Fitting an Antibody to the Toprim Domain of RecR

How does an antibody grip a surface where an exposed leucine sits beside an aspartate, with an arginine close by and a partly polar helix alongside? It has to cover greasy side chains while giving charged and polar groups something in return for the water they lose. That is the problem posed by this site on the Toprim domain of the recombination protein RecR from Methylorubrum extorquens.

Here is the target: TTLVVVEDVSDLWALERSGAVKARYHVLGGVLSALDGVRPEHLTIARLVERAGEPGVKEIILALNATVDGQTTAHYVTESIKPFGLTVTRLAHGVP

And here is the starting antibody Fv: VH: QVQLVESGGGLVKPGGSLRLSCVSSGFTISDNSMSWVRQAPGGGLEWVANILEYVNFKYYVDSVKGRFTSSRDNTKNSLFLQLNSLRAEDTGIYYCTRGFGKDYNWGQGTLVTVSS VL: DVVLTQSPLSLPVILGQPASISCRSSQSLVNSNGKKYLNWFQQRPGQSPRRLIYKGSNRDSGVPERFSGSGSGTDFTLEISRVEAEDVGIYYCMQALLLPLTFGQGTKVEIK

The two are predicted to dock like this:
Amino acid sequence: TTLVVVEDVSDLWALERSGAVKARYHVLGGVLSALDGVRPEHLTIARLVERAGEPGVKEIILALNATVDGQTTAHYVTESIKPFGLTVTRLAHGVP
Amino acid sequence: QVQLVESGGGLVKPGGSLRLSCVSSGFTISDNSMSWVRQAPGGGLEWVANILEYVNFKYYVDSVKGRFTSSRDNTKNSLFLQLNSLRAEDTGIYYCTRGFGKDYNWGQGTLVTVSS
Amino acid sequence: DVVLTQSPLSLPVILGQPASISCRSSQSLVNSNGKKYLNWFQQRPGQSPRRLIYKGSNRDSGVPERFSGSGSGTDFTLEISRVEAEDVGIYYCMQALLLPLTFGQGTKVEIK
Repeated sequence: TTLVVVEDVSDLWALERSGAVKARYHVLGGVLSALDGVRPEHLTIARLVERAGEPGVKEIILALNATVDGQTTAHYVTESIKPFGLTVTRLAHGVP
Repeated sequence: QVQLVESGGGLVKPGGSLRLSCVSSGFTISDNSMSWVRQAPGGGLEWVANILEYVNFKYYVDSVKGRFTSSRDNTKNSLFLQLNSLRAEDTGIYYCTRGFGKDYNWGQGTLVTVSS
Repeated sequence: DVVLTQSPLSLPVILGQPASISCRSSQSLVNSNGKKYLNWFQQRPGQSPRRLIYKGSNRDSGVPERFSGSGSGTDFTLEISRVEAEDVGIYYCMQALLLPLTFGQGTKVEIK
């Protein structure tokens, strides 16, 4: 199965409306941000790591913005789930 | 209280190399996005390298990619910039900076001159 | 890359009078979350740059109230309500939305 990681609930709704394929979603609740003081413990990353380790999960799709903060978050998550050997795909959204 | 001190600048010929150092006190480098910014003789500022917080991901502007390499030594709370294959247009003052976030600090800069 | 264009590039000012510097971005610096990823820096003669304004309009600690930032989208402004002698220097806008981080060309402020 595929687990699609999004920044917030509005992204989930946008993807749900456009998708024909069933996907499980994980909402981080934000992105790592030096400007806003958002650290890894402020996001649901620990829960994501647990979910990524569940049986049957083979792919993680990171649907995060291509901003500095989104890239930081995508890289952090990728490193955090690396031991599971999953296929990790980063979606490259256009200019915000 | 917070301090960033750069060193390692100097005069080199085109094609030469330098290694710049930045020593941090008052905060932990590994927990912060760190950057190298250079200022050309005409005053223009150019962000040349970023090392993202919490990860070992590094971004370089195209003009220096493949020639410059930044790294951290967390045991020395230090940031480094290896400058290789230097060109005249690399001449400038190189600053070490603490990210671009709410906690923002600059060093005093170290001068790099690339001239025949 | 995001290009930031400052206007004017040279700004002679009179002590006690207002001054205004414009920064135009080649693309919006407002993210979907409403945050403005535009900062302003001051570099006094012989000194390192110092940040004045972050996220469009927030003054850094210790920055006098005479400095204010405004704008959204692609157009941002730094205003000095009453110029003082210590305000001489070069002012830069800087965007923190996309890599590479980029600066405007700078605006040199000097007293007439």

Numbering runs sequentially along each chain, and antibody residues carry the label VH or VL. All structures and binding effects here are computed, and only experiments could confirm them.

At the start, the antibody meets the target's loop from A34 to P40 and its stretch from T67 to Y76, which is mostly helical. Each mutant is compared with the baseline, the best design so far.

We begin with VL Y54->K, in the framework, which leaves predicted binding essentially unchanged. Tyrosine rests against target L35, and so does lysine, presumably through its hydrocarbon stem. We keep the tyrosine.

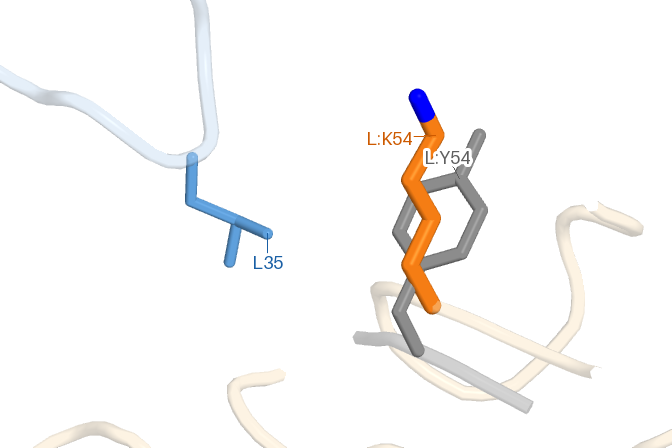
VL Y54->K beside target L35, with the old side chain in gray, the new one in orange and target residues in blue. Each close-up shows one of several predicted models, with close polar atoms joined by dashes; some don't hold up in repeat predictions, and the text doesn't count them.

VL N33->S, in CDR-L1, ranks lower. The asparagine has no consistent contact with the target, and the mutant cannot be placed reliably, so the contacts offer no explanation.

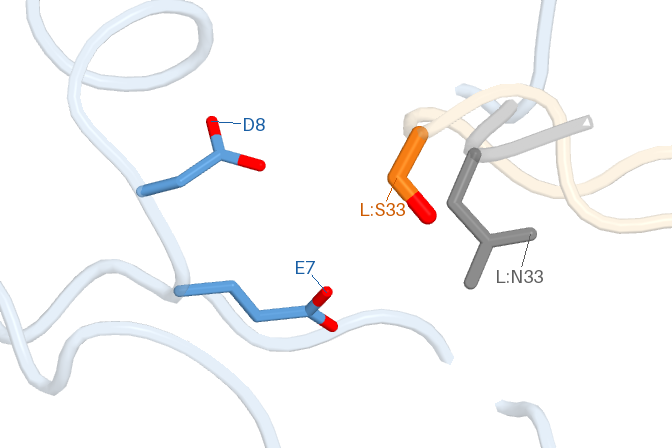
VL N33->S with target E7 and D8.

The next mutant pairs VH G101->L with VL A96->V, and it is predicted to impair binding. The glycine in CDR-H3 grazes target A34 and L35, while the alanine in CDR-L3 brushes target V68. Added bulk may crowd either spot, but the mutant's pose is uncertain.

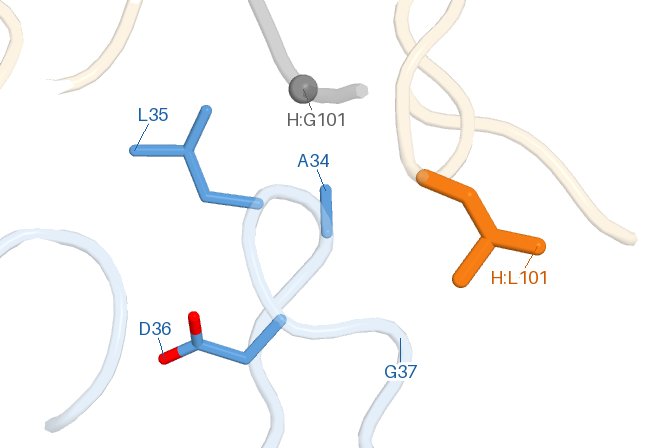
VH G101->L laid onto the earlier design's pose, with target A34, L35, D36 and G37.

VH K102->M with VL L98->W also ranks lower. The lysine's backbone hydrogen-bonds to that of target A34, and the leucine lies against target T67. Methionine could make the same backbone bond, but without a dependable pose we cannot separate the lost charge from the added ring.

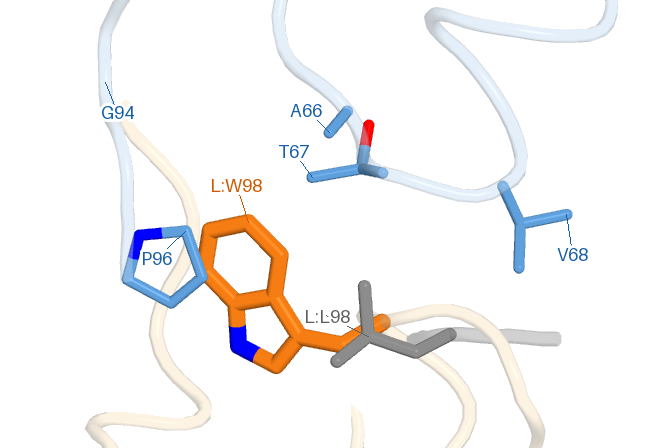
VL L98->W with target A66, T67, V68, G94 and P96.

Combining VH Y54->F and VL L97->V is predicted to impair binding. The CDR-H2 tyrosine hydrogen-bonds to target R39 and leans on R39, P40 and Y76. The CDR-L3 leucine touches target T67 and forms a backbone hydrogen bond with V68. The mutant gives no trustworthy arrangement, and either edit could be responsible.

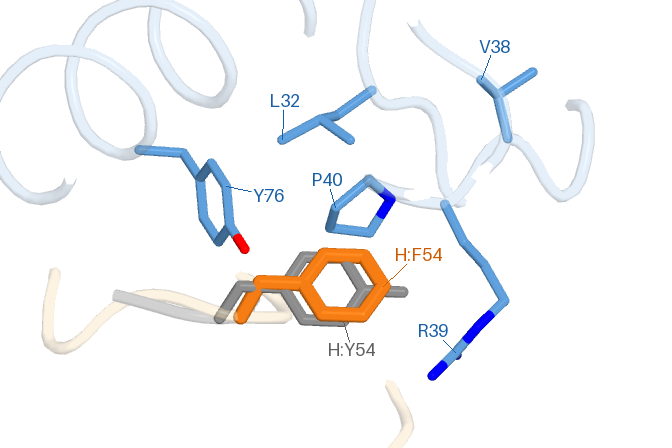
VH Y54->F with target L32, V38, R39, P40 and Y76.

With VL K35->R, in CDR-L1, the design ranks lower. Lysine sits against target D36 and forms a salt bridge with it. Arginine preserves the charge, yet its pose is unresolved, so perhaps the broader, flatter tip fits less well.

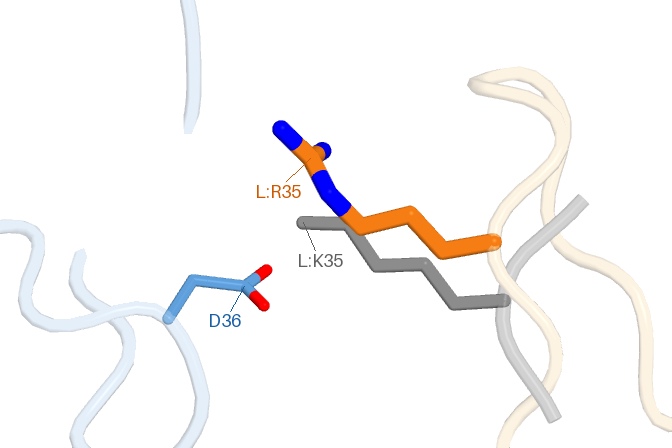
VL K35->R with target D36.

VH L52->T, in CDR-H2, is predicted to improve binding. Both residues pack against target T72, but VH F100 now also reaches target G37 and R39. A smaller, more polar side chain may suit the threonine opposite and let neighbouring loops settle. This becomes the baseline.

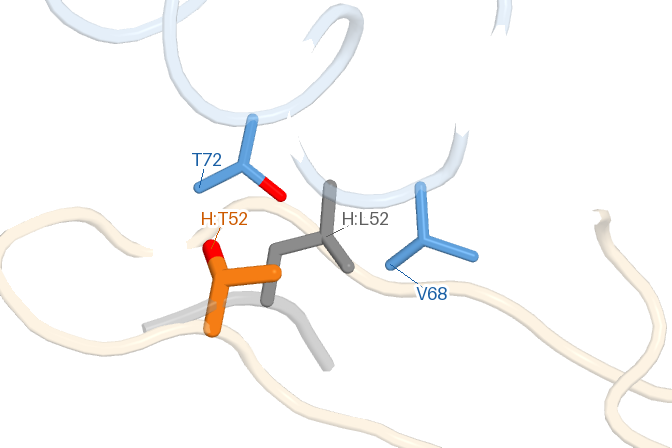
VH L52->T with target V68 and T72.

VL L98->Q ranks far lower. The leucine only skims target A66 and T67 in this baseline, and the mutant has no reliable placement. Such light contact does not account for so large a drop.

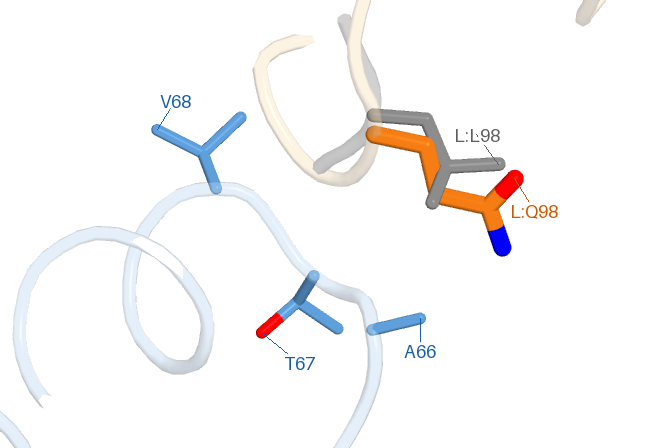
VL L98->Q with target A66, T67 and V68.

Now take VH Y54->F together with VH G99->Q, a mutant that ranks higher. Phenylalanine gives up the hydrogen bond to target R39 but lies against R39, P40 and Y76. In CDR-H3, glutamine packs on target A34, which glycine hardly reached. Meanwhile VH D31 gains a salt bridge to R39, and VH E53 contacts A34 and hydrogen-bonds to its backbone. The new salt bridge may compensate for the missing hydroxyl, though neither edit can take the credit alone. Both carry forward.

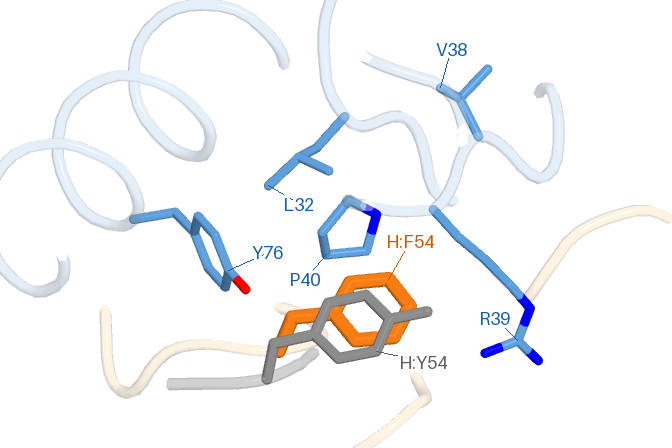
VH Y54->F with target L32, V38, R39, P40 and Y76.

VH T52->Q, VL N39->S and VL Y54->R together are predicted to improve binding. Glutamine keeps the packing on target T72 and adds a hydrogen bond, a natural match for a hydroxyl. Serine in CDR-L1 loses asparagine's faint touch on target L35, while arginine, like the tyrosine in this baseline, only grazes it. The hydrogen bond is a plausible cause, but it is not isolated. All three edits enter the baseline.

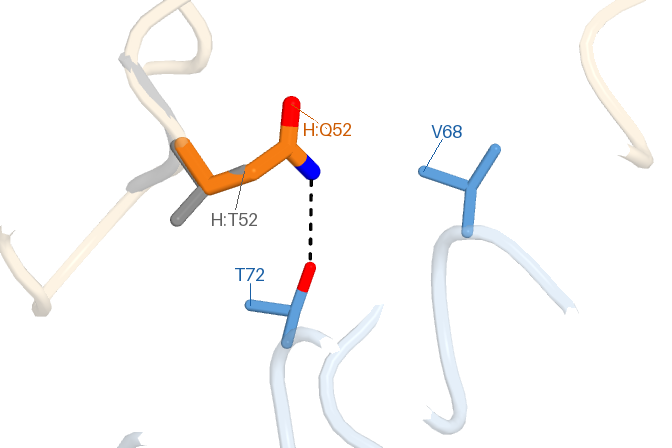
VH T52->Q with target V68 and T72.

VH F100->S, in CDR-H3, is predicted to impair binding severely. The ring spans target A34, G37 and R39, whereas serine scarcely reaches A34. VH Q99 and VL R54 pick up packing on target L35, apparently too little to replace that broad cover.

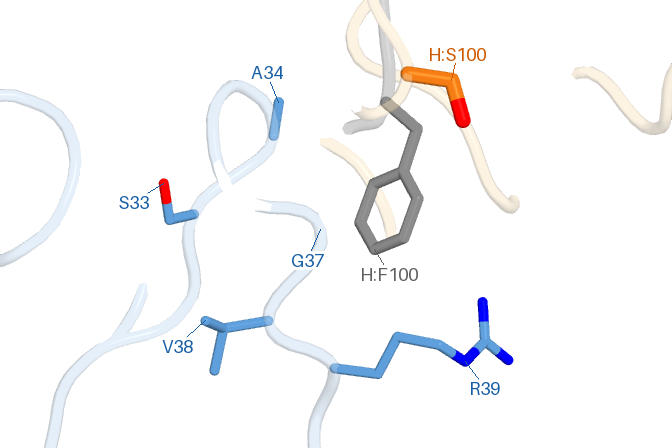
VH F100->S with target S33, A34, G37, V38 and R39.

The pair VH F57->L and VH F100->Y ranks lower. In CDR-H2, phenylalanine covers target Q71, T72 and H75, and leucine keeps only H75. The tyrosine holds target G37 and R39 but loses A34, and VH E53 stops packing on A34 too. Both the helix and the loop are less well covered.

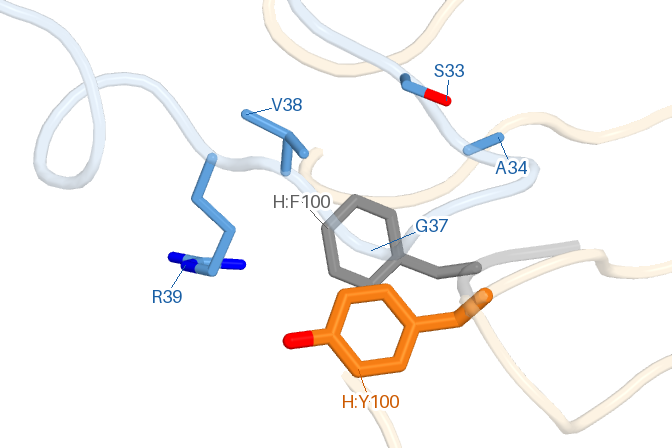
VH F100->Y with target S33, A34, G37, V38 and R39.

A mutant carrying VH S33->N, VH F100->I and VL L99->I ranks far lower. Asparagine in CDR-H1 makes firmer contact with target A34, and VL R54 settles against L35. But the VH isoleucine loses target G37 and R39 and merely brushes A34, while the CDR-L3 isoleucine loosens the contact with V68. The resemblance to the serine mutant suggests that losing the ring matters, although the edits are confounded.

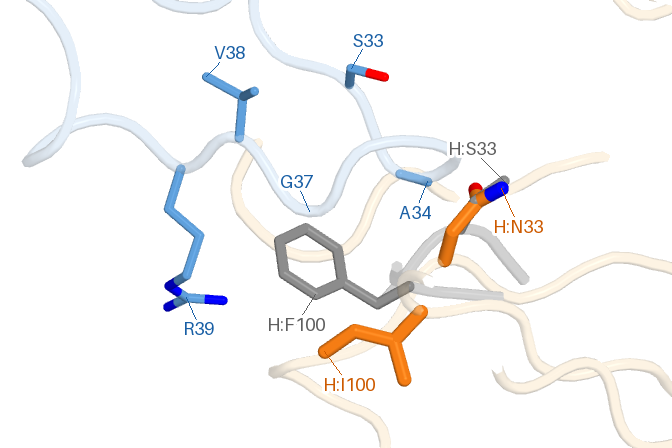
VH F100->I and VH S33->N with target S33, A34, G37, V38 and R39.

For VL L99->A, the ranking hardly moves. Alanine surrenders most of leucine's contact with target V68, but VH Y59 moves against V68 and VL Y37 hydrogen-bonds to target D69. Neighbours seem to make up the difference, and the baseline stays.

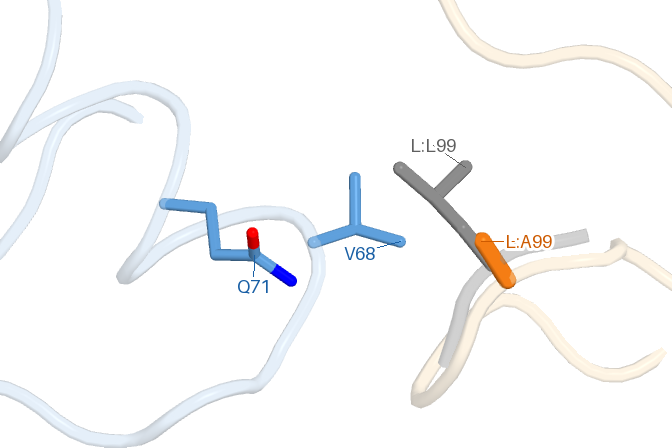
VL L99->A with target V68 and Q71.

Reverting with VL R54->Y makes no real difference to predicted binding, although tyrosine sits more snugly against target L35. The earlier triple mutant's gain therefore probably came from its other edits. Arginine remains.

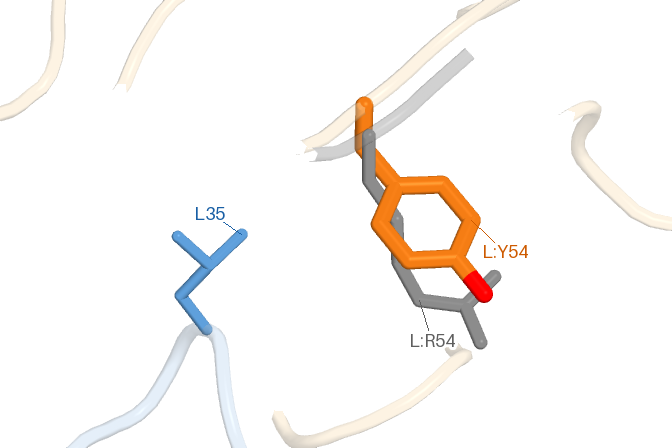
VL R54->Y with target L35.

On its own, VH F57->L ranks about level with the baseline, so it is not adopted. Leucine again keeps only target H75, and VH Q52 loses its packing on T72, but VH Y59 gains a hydrogen bond to target Q71. This points to VH F100->Y as the likely liability in the earlier pair.

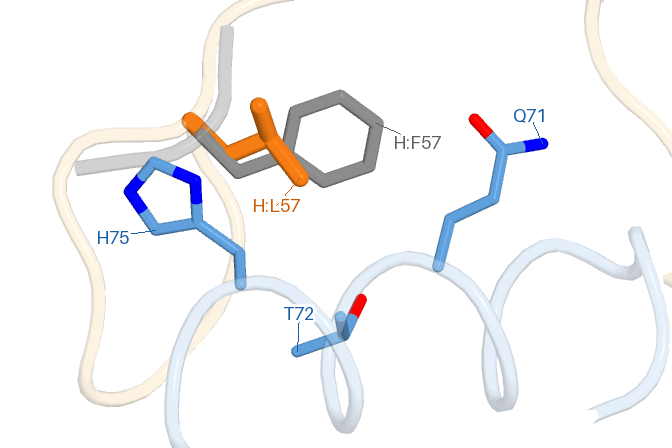
VH F57->L with target Q71, T72 and H75.

The best design, then, carries VH L52->Q, Y54->F and G99->Q, along with VL N39->S and Y54->R. It ranks far higher than the start, and its interface is modelled with confidence.

Here is its sequence: VH: QVQLVESGGGLVKPGGSLRLSCVSSGFTISDNSMSWVRQAPGGGLEWVANIQEFVNFKYYVDSVKGRFTSSRDNTKNSLFLQLNSLRAEDTGIYYCTRQFGKDYNWGQGTLVTVSS VL: DVVLTQSPLSLPVILGQPASISCRSSQSLVNSNGKKYLSWFQQRPGQSPRRLIRKGSNRDSGVPERFSGSGSGTDFTLEISRVEAEDVGIYYCMQALLLPLTFGQGTKVEIK

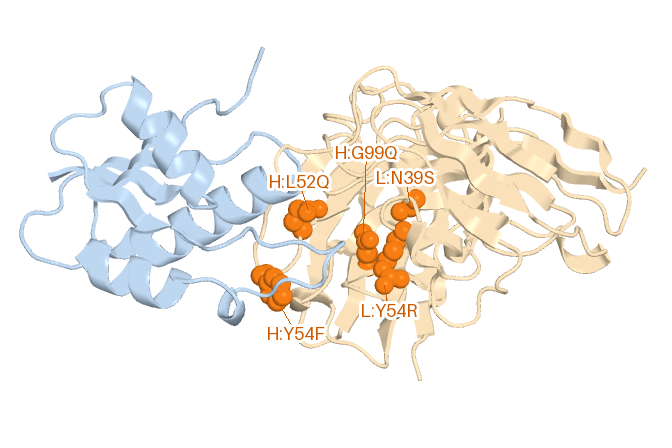
The final complex, with the target in pale blue, the antibody in pale orange and side chains that differ from the start as orange spheres.

So what does this target want? On its loop, the predictions favor phenylalanine at VH 100, lying across A34, G37 and R39. They favor VH Q99 and E53 around A34, with VH G101 now supplying the backbone hydrogen bond. The charges find partners, with VH D31 opposite target R39 and lysines at VL 35 and 55 opposite D36, while VL Y37 covers L35.

Toward the helix, they favor polar glutamine at VH 52 for target T72, and hydrophobic VH F54 and V55 against Y76. VL L97 and L98 cover target T67, with the former's backbone bonded to V68. VL 54, VL 99 and VH 57 tolerate the replacements tried singly.

The predictions argue against trading away VH F100, even for tyrosine, against arginine at VL 35, and against disturbing VL N33 or L98, whose importance their contacts alone would not reveal.